Student: The target is a bacterial DUF4440 domain-containing protein: MKYLLTIVMLSCLHVAVAQTKDEAAVGRAVESLRKAMIAADKAELSRLTAEKLSYGHSSGKVEDKAAFIQSLVSGQSDFVTIDLTDQTIAVTGGTAIVRHTLSAKSNDGGKPGTVHLHIMLAWSKEGGQWKLAGRQAVKIPQQ

The starting nanobody, numbered sequentially, is: EVQLVESGGGVVQPGGSLRLSCVASRITYRLTRVAWYRQTPGNQRDWLATIVDGGLKMYADSVKGRFTVSRDNAKNTVYLQMNSLRPEDTALYYCRDLDKRYWGQGTLVTVSS

Structure prediction before any mutation:
Amino acid sequence: MKYLLTIVMLSCLHVAVAQTKDEAAVGRAVESLRKAMIAADKAELSRLTAEKLSYGHSSGKVEDKAAFIQSLVSGQSDFVTIDLTDQTIAVTGGTAIVRHTLSAKSNDGGKPGTVHLHIMLAWSKEGGQWKLAGRQAVKIPQQ
Amino acid sequence: EVQLVESGGGVVQPGGSLRLSCVASRITYRLTRVAWYRQTPGNQRDWLATIVDGGLKMYADSVKGRFTVSRDNAKNTVYLQMNSLRPEDTALYYCRDLDKRYWGQGTLVTVSS
Repeated sequence: MKYLLTIVMLSCLHVAVAQTKDEAAVGRAVESLRKAMIAADKAELSRLTAEKLSYGHSSGKVEDKAAFIQSLVSGQSDFVTIDLTDQTIAVTGGTAIVRHTLSAKSNDGGKPGTVHLHIMLAWSKEGGQWKLAGRQAVKIPQQ
Repeated sequence: EVQLVESGGGVVQPGGSLRLSCVASRITYRLTRVAWYRQTPGNQRDWLATIVDGGLKMYADSVKGRFTVSRDNAKNTVYLQMNSLRPEDTALYYCRDLDKRYWGQGTLVTVSS
């Protein structure tokens, strides 16, 4: 009786610690992605994304990995700043769902703009690394 | 303050060629990620090509096979070679430093018979 309760409580603690470590790792990957998108860093963008990435814009346009990276590196998609707020991270096994509000100054194709979006990110753990597998943005009505 | 300076524009007949150049106004400013655009009156600037430090080149579908972007790091210069020019290529051509988001003043290309 006493040893069974101790084993169960230790197992719950180990599960909670593992969940917290995965959430922290996903949080670091999101921050790395934010920086890489601002910098249009091809190597970092490639490292952070899955080969079968599906990247959805609020316009309804969907890009694969190659198109996503080319859009940023070419300057056709250009984030001057990206601010992420209200972030939540839910990890289930090797999958993580991240939601946040994105507020950004943009300069797509040399044309200044601003965007305010709700974002969903789907991350997949591949070989010990969290890689972005999917993203969808929707517009937030302005108050 | 750094400005980009385009040169090499002019008047050419259809089927002709031109080479545009892009330099920084300051000798110490190193061009890294540079893109070429063009603009006709009343329209937004259209992206044409991008070249990065490592020599990776990207092209808009509208100019693939006719335009070539290149760089000469010793001269800190980026080029746009434009071949098989058509009347619809008539525009102001701009280069842009994508890292600092600087524009040049533009160079006019006119393709007419």

Tutor: Structures and binding changes here are computed rather than measured, reflecting how a structure prediction model rates each variant's interface.

Student: What happens with R to A at position 33 and L to I at position 98 of the binder?

Tutor: R33 in CDR1 hydrogen-bonds to the backbone of target L72 and V73, and L98 in CDR3 rests against target G75. The pair is predicted to impair binding severely, leaving no reliable pose. Alanine cannot make those side-chain bonds, though either mutation could be responsible.

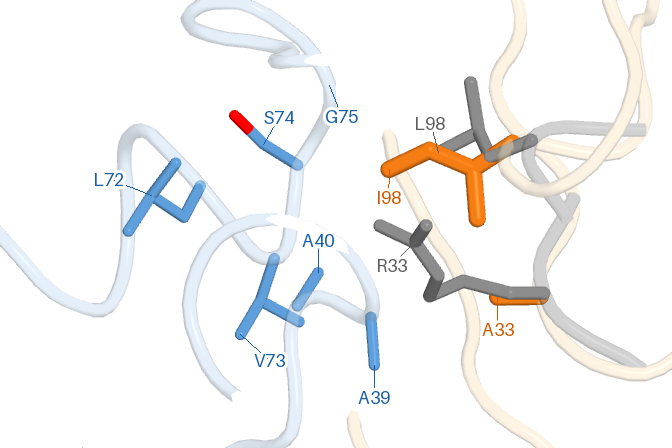
R to A at 33 and L to I at 98, overlaid on the earlier pose near target L72, V73 and G75, with old side chains gray, new ones orange and target residues blue. In every panel, a dashed line is a polar contact in that particular model; some don't hold up in repeat predictions, and the text doesn't count them.

Student: And V to L at position 52 with L to E at position 56, both in CDR2?

Tutor: V52 grazes target V73, and L56 lies against target K42. These mutations are predicted to improve binding, making this variant the template, the design that further mutations build on. L52 still only grazes V73, and binder R33 loses its bond to target L72, but E56 forms a salt bridge with K42. Pairing opposite charges plausibly explains the gain.

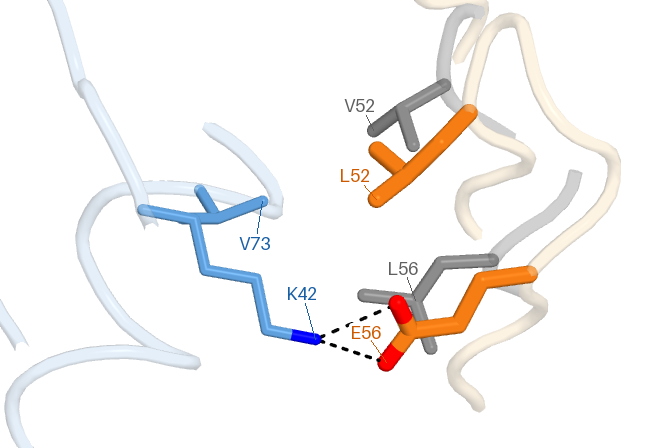
L to E at 56 and V to L at 52, with target K42 and V73.

Student: What about E to M at position 56 and L to N at position 98?

Tutor: E56 pairs with target K42, and L98 covers target G75. This variant is predicted to impair binding sharply, and its placement is uncertain. Methionine lacks the charge, while polar asparagine may cover the glycine poorly.

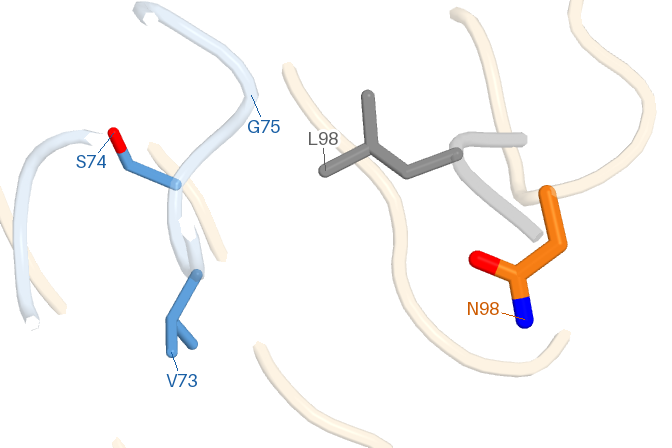
L to N at 98, overlaid on the earlier pose near target G75.

Student: Suppose we take E to L at position 56 and R to K at position 101?

Tutor: E56 bridges to target K42, while R101 in CDR3 forms a salt bridge with target D78 and touches V80. Binding is predicted to be greatly impaired, with no dependable pose. The starting design docks with L56, which casts suspicion on lysine: it keeps the charge but lacks arginine's broad, flat bonding group.

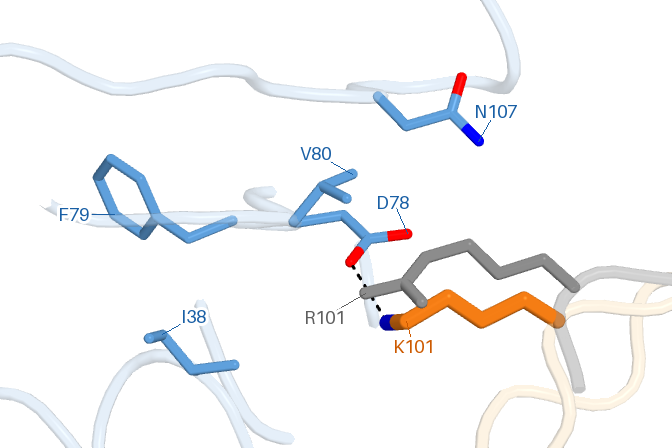
R to K at 101, with target D78, F79 and V80.

Student: How about R to K at position 33, L to P at position 52 and R to T at position 96?

Tutor: R33 bonds to target V73's backbone, and L52 brushes that residue. R96 in CDR3 pairs with target D78 and hydrogen-bonds to N107. Together they are predicted to impair binding heavily, and no clear pose emerges. Lysine may bond less well and proline may distort CDR2, but the effects cannot be separated.

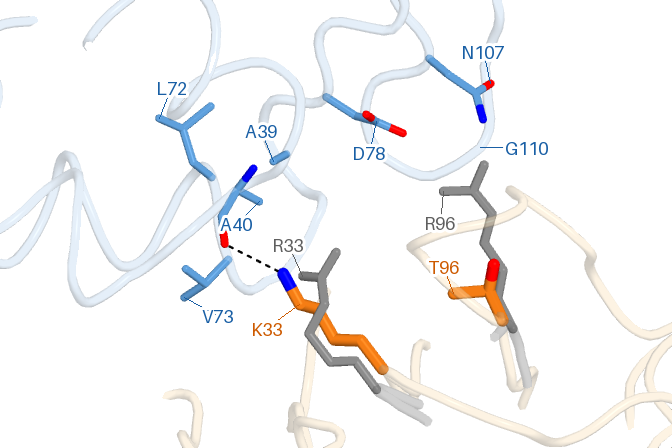
R to K at 33 and R to T at 96, with target V73, D78 and N107.

Student: What of E to L at position 56 with M to A at position 58?

Tutor: E56 pairs with target K42, and M58 in CDR2 lies across target Q70, V73 and S74. The combination is predicted to impair binding badly, with no convincing pose. Losing both a charge pair and methionine's reach probably loosens CDR2's grip on these helical residues.

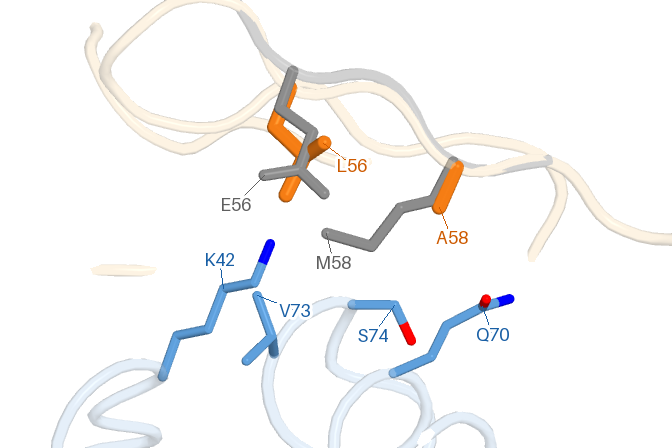
M to A at 58 and E to L at 56, overlaid on the earlier pose near target K42, Q70, V73 and S74.

Student: And E to D at position 56, Y to S at position 59 and R to L at position 96?

Tutor: E56 bridges to target K42, Y59 in CDR2 skims target Q70, and R96 engages target D78 and N107. The trio is predicted to improve binding and becomes the template. Yet D56, S59 and L96 only graze target K42, Q70 and G110, respectively, and binder Q44 leaves target K111. The contacts do not explain this gain.

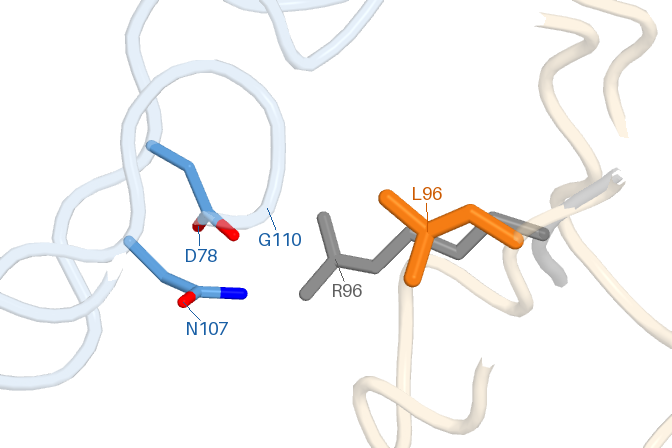
R to L at 96, with target D78, N107 and G110.

Student: What about S to Y at position 59 and L to R at position 96?

Tutor: S59 skims target Q70, and L96 skims target G110. Reverting them is predicted to impair binding greatly. Y59 still hardly reaches Q70, while R96 regains its bonds to target D78 and N107. With D56 present, one or both reversions evidently cost more than a restored salt bridge offers.

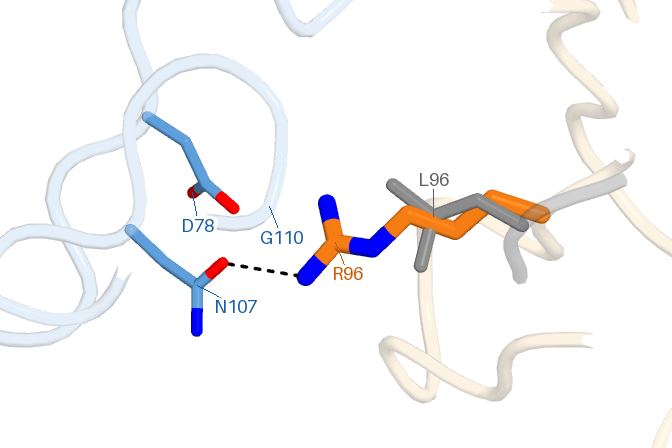
L to R at 96, with target D78, N107 and G110.

Student: Then D to S at position 56 and L to I at position 96?

Tutor: D56 lightly touches target K42, as L96 does target G110. This pair is predicted to impair binding. Neither new residue keeps a lasting contact, although binder R45 gains a bond to target G109's backbone. Removing the negative charge near K42 may contribute.

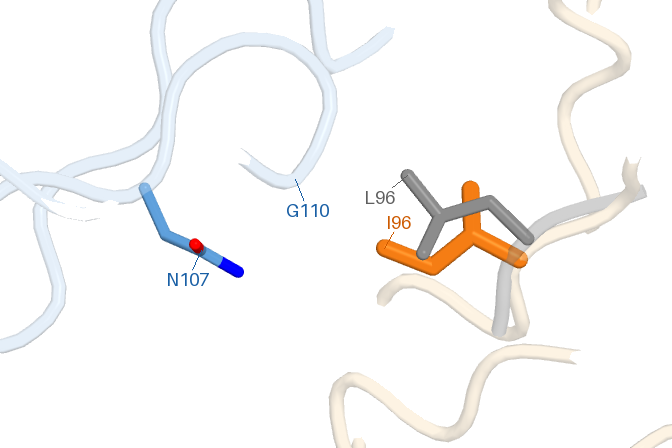
L to I at 96, with target N107 and G110.

Student: How do L to F at position 98 and R to S at position 101 fare?

Tutor: L98 covers target G75, while R101 pairs with target D78 and lies against V80 and N107. They are predicted to impair binding severely, leaving the pose unresolved. Serine cannot form that salt bridge, and phenylalanine may crowd the glycine.

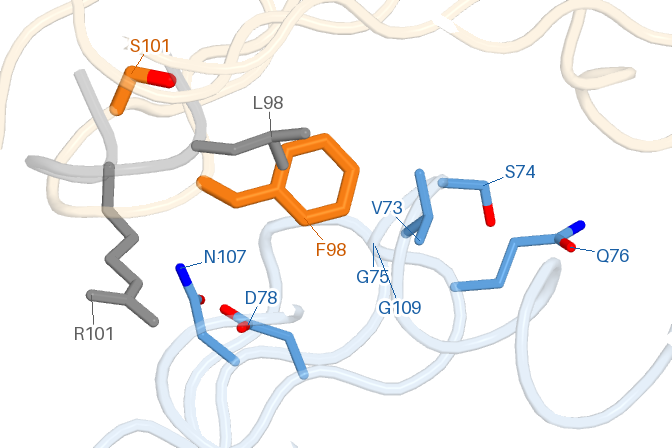
L to F at 98 and R to S at 101, with target G75, D78 and N107.

Student: Consider L to I at position 52, M to E at position 58 and R to K at position 101.

Tutor: L52 now sits against target V73, M58 covers target V73 and S74, and R101 holds target D78, V80 and N107. Binding is predicted to be strongly impaired, with no trustworthy pose. Glutamate would put charge against a hydrophobic valine, and lysine at 101 is again suspect, though not isolated.

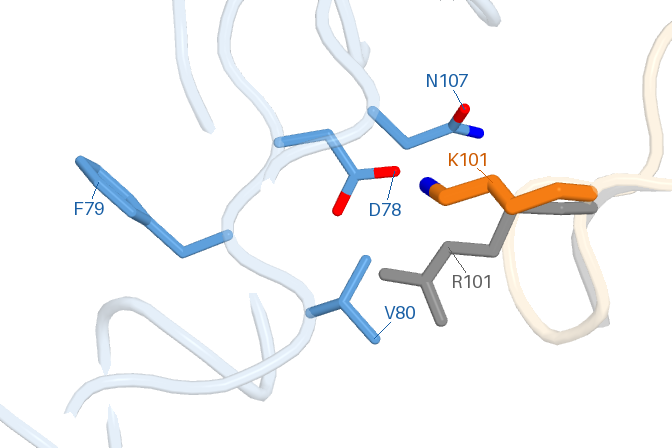
R to K at 101, overlaid on the earlier pose near target D78, V80 and N107.

Student: What about R to G at position 33 and L to M at position 52?

Tutor: Both old residues meet target V73, R33 by a backbone hydrogen bond and L52 by packing. The variant is predicted to impair binding sharply. The nanobody docks differently, with G33 making no stable contact and M52 against target S74 and Q76. This suggests that R33 helps set the orientation.

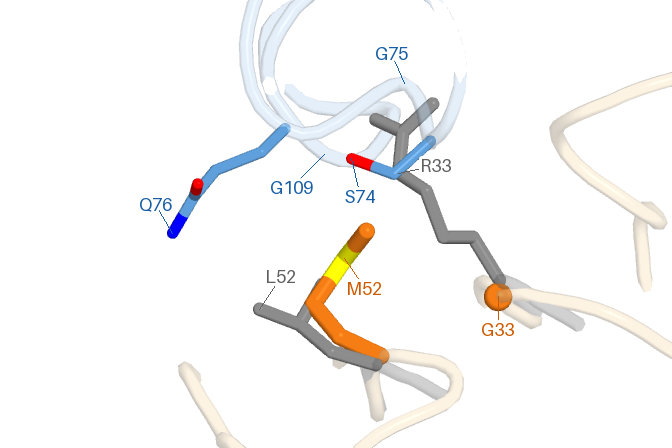
L to M at 52 and R to G at 33, with the old binder overlaid on the new pose near target S74 and Q76.

Student: And R to Y at position 33, S to G at position 59 and R to V at position 101?

Tutor: R33 bonds to target V73, S59 brushes target Q70, and R101 engages target D78, V80 and N107. These are predicted to impair binding heavily, and no settled pose appears. Removing both arginines probably releases two anchors at once.

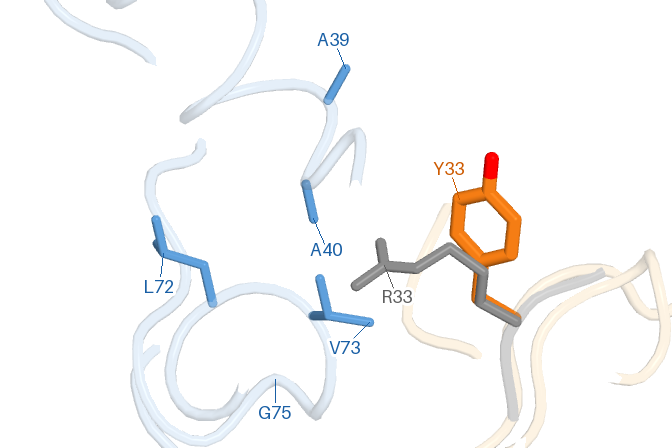
R to Y at 33, overlaid on the earlier pose near target L72 and V73.

Student: What happens with L to Y at position 52 and L to Q at position 96?

Tutor: L52 leans on target V73, and L96 just reaches target G110. Here binding is predicted to be badly impaired, with docking uncertain. Tyrosine may be too bulky beside V73, although glutamine could share the blame.

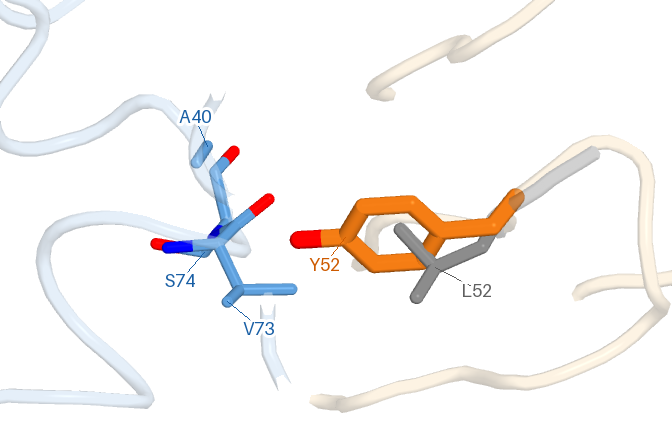
L to Y at 52, overlaid on the earlier pose near target V73 and S74.

Student: How about D to P at position 56 and L to N at position 98?

Tutor: D56 grazes target K42, and L98 rests on target G75. The pair is predicted to impair binding greatly, without a credible pose. Proline removes charge and constrains the backbone, while asparagine again replaces a hydrophobic contact.

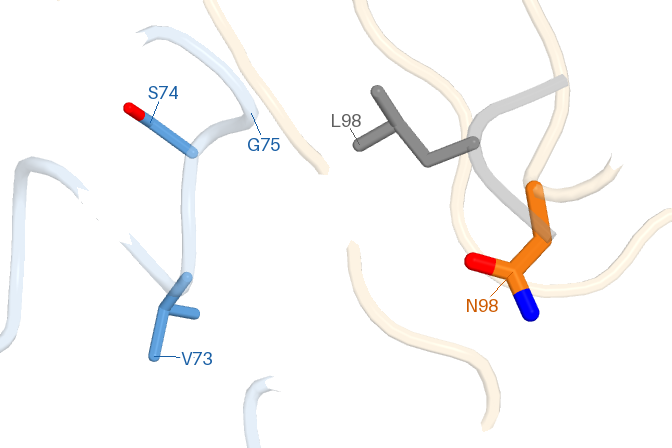
L to N at 98, overlaid on the earlier pose near target G75.

Student: And R to Y at position 33 with D to S at position 56?

Tutor: R33 bonds to target V73's backbone, and D56 brushes target K42. This is predicted to impair binding severely, leaving no firm pose. The earlier S56 variant still docks and loses less, so replacing R33 is the likelier cause.

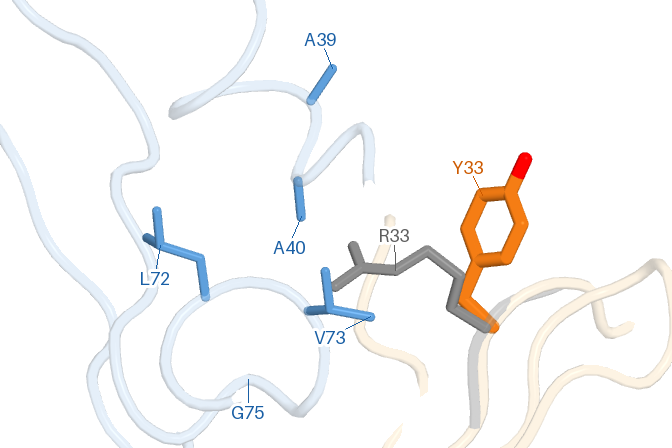
R to Y at 33, overlaid on the earlier pose near target L72 and V73.

Student: What of D to E at position 56 and L to T at position 96?

Tutor: D56 and L96 make only glancing contact with target K42 and G110, respectively. The mutations are predicted to improve binding, giving a new template. E56 packs against K42 and forms a salt bridge, probably thanks to its extra length, while T96 has no lasting contact. Binder Y37 also gains a bond to target G75's backbone, and binder W103 meets target G109. Either mutation could contribute.

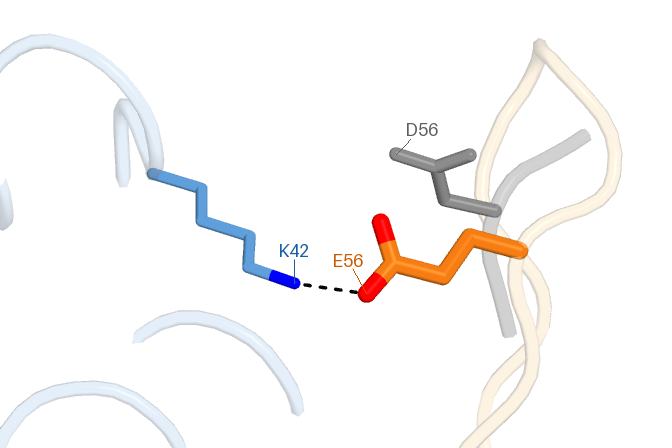
D to E at 56, with target K42.

Student: What about R to L at position 33 and T to N at position 50?

Tutor: R33 bonds to the backbone of target L72 and V73, while T50 in CDR2 touches target S74 and bonds to its backbone. The variant is predicted to impair binding sharply, with no reliable pose. Leucine's side chain cannot hydrogen-bond, and asparagine may not match threonine's geometry.

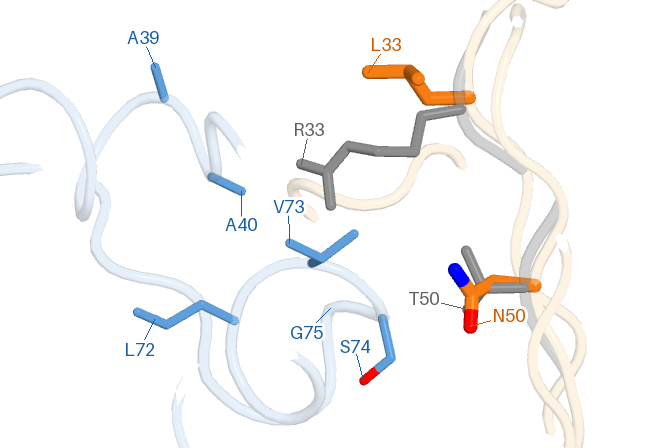
R to L at 33 and T to N at 50, overlaid on the earlier pose near target L72, V73 and S74.

Student: Which design is best overall?

Tutor: The template carrying L52, E56, S59 and T96. It is predicted to improve binding greatly over the start, with a confidently modelled interface: EVQLVESGGGVVQPGGSLRLSCVASRITYRLTRVAWYRQTPGNQRDWLATILDGGEKMSADSVKGRFTVSRDNAKNTVYLQMNSLRPEDTALYYCTDLDKRYWGQGTLVTVSS

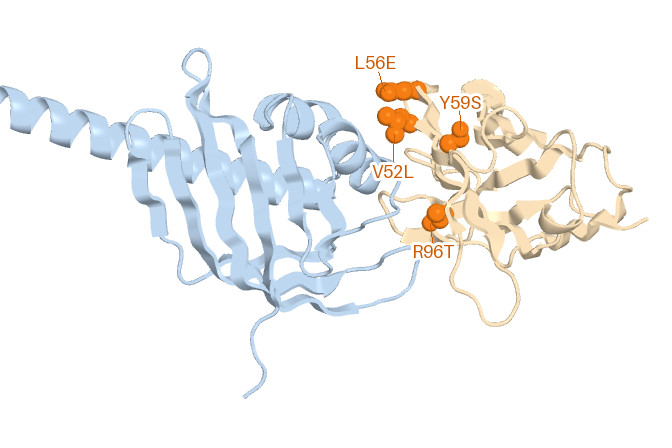
The final complex, with the target pale blue, the binder pale orange and mutated side chains as orange spheres.

Student: So what does this target want from a binder?

Tutor: The predictions favor hydrogen bonds to the backbone of target L72 through G75, supplied by binder R33, T50 and Y37. They favor arginine at binder position 101 for target D78 and F79, and a long acidic side chain at 56 for target K42. Binder L52, M58 and L98 give moderately sized hydrophobic cover over target V73 through G75. The framework contributes too, with binder W47 against target S74 and Q76, and binder R45 and W103 at the target's G109 loop. Serine at 59 and an uncharged residue such as threonine at 96 accompany the best predictions despite little direct contact.

The predictions argue against replacing R33 or R101, even with lysine, and against aromatics at 52 or 98, asparagine at 98, and prolines at 52 or 56. Every variant combines mutations, so these individual preferences remain inferences.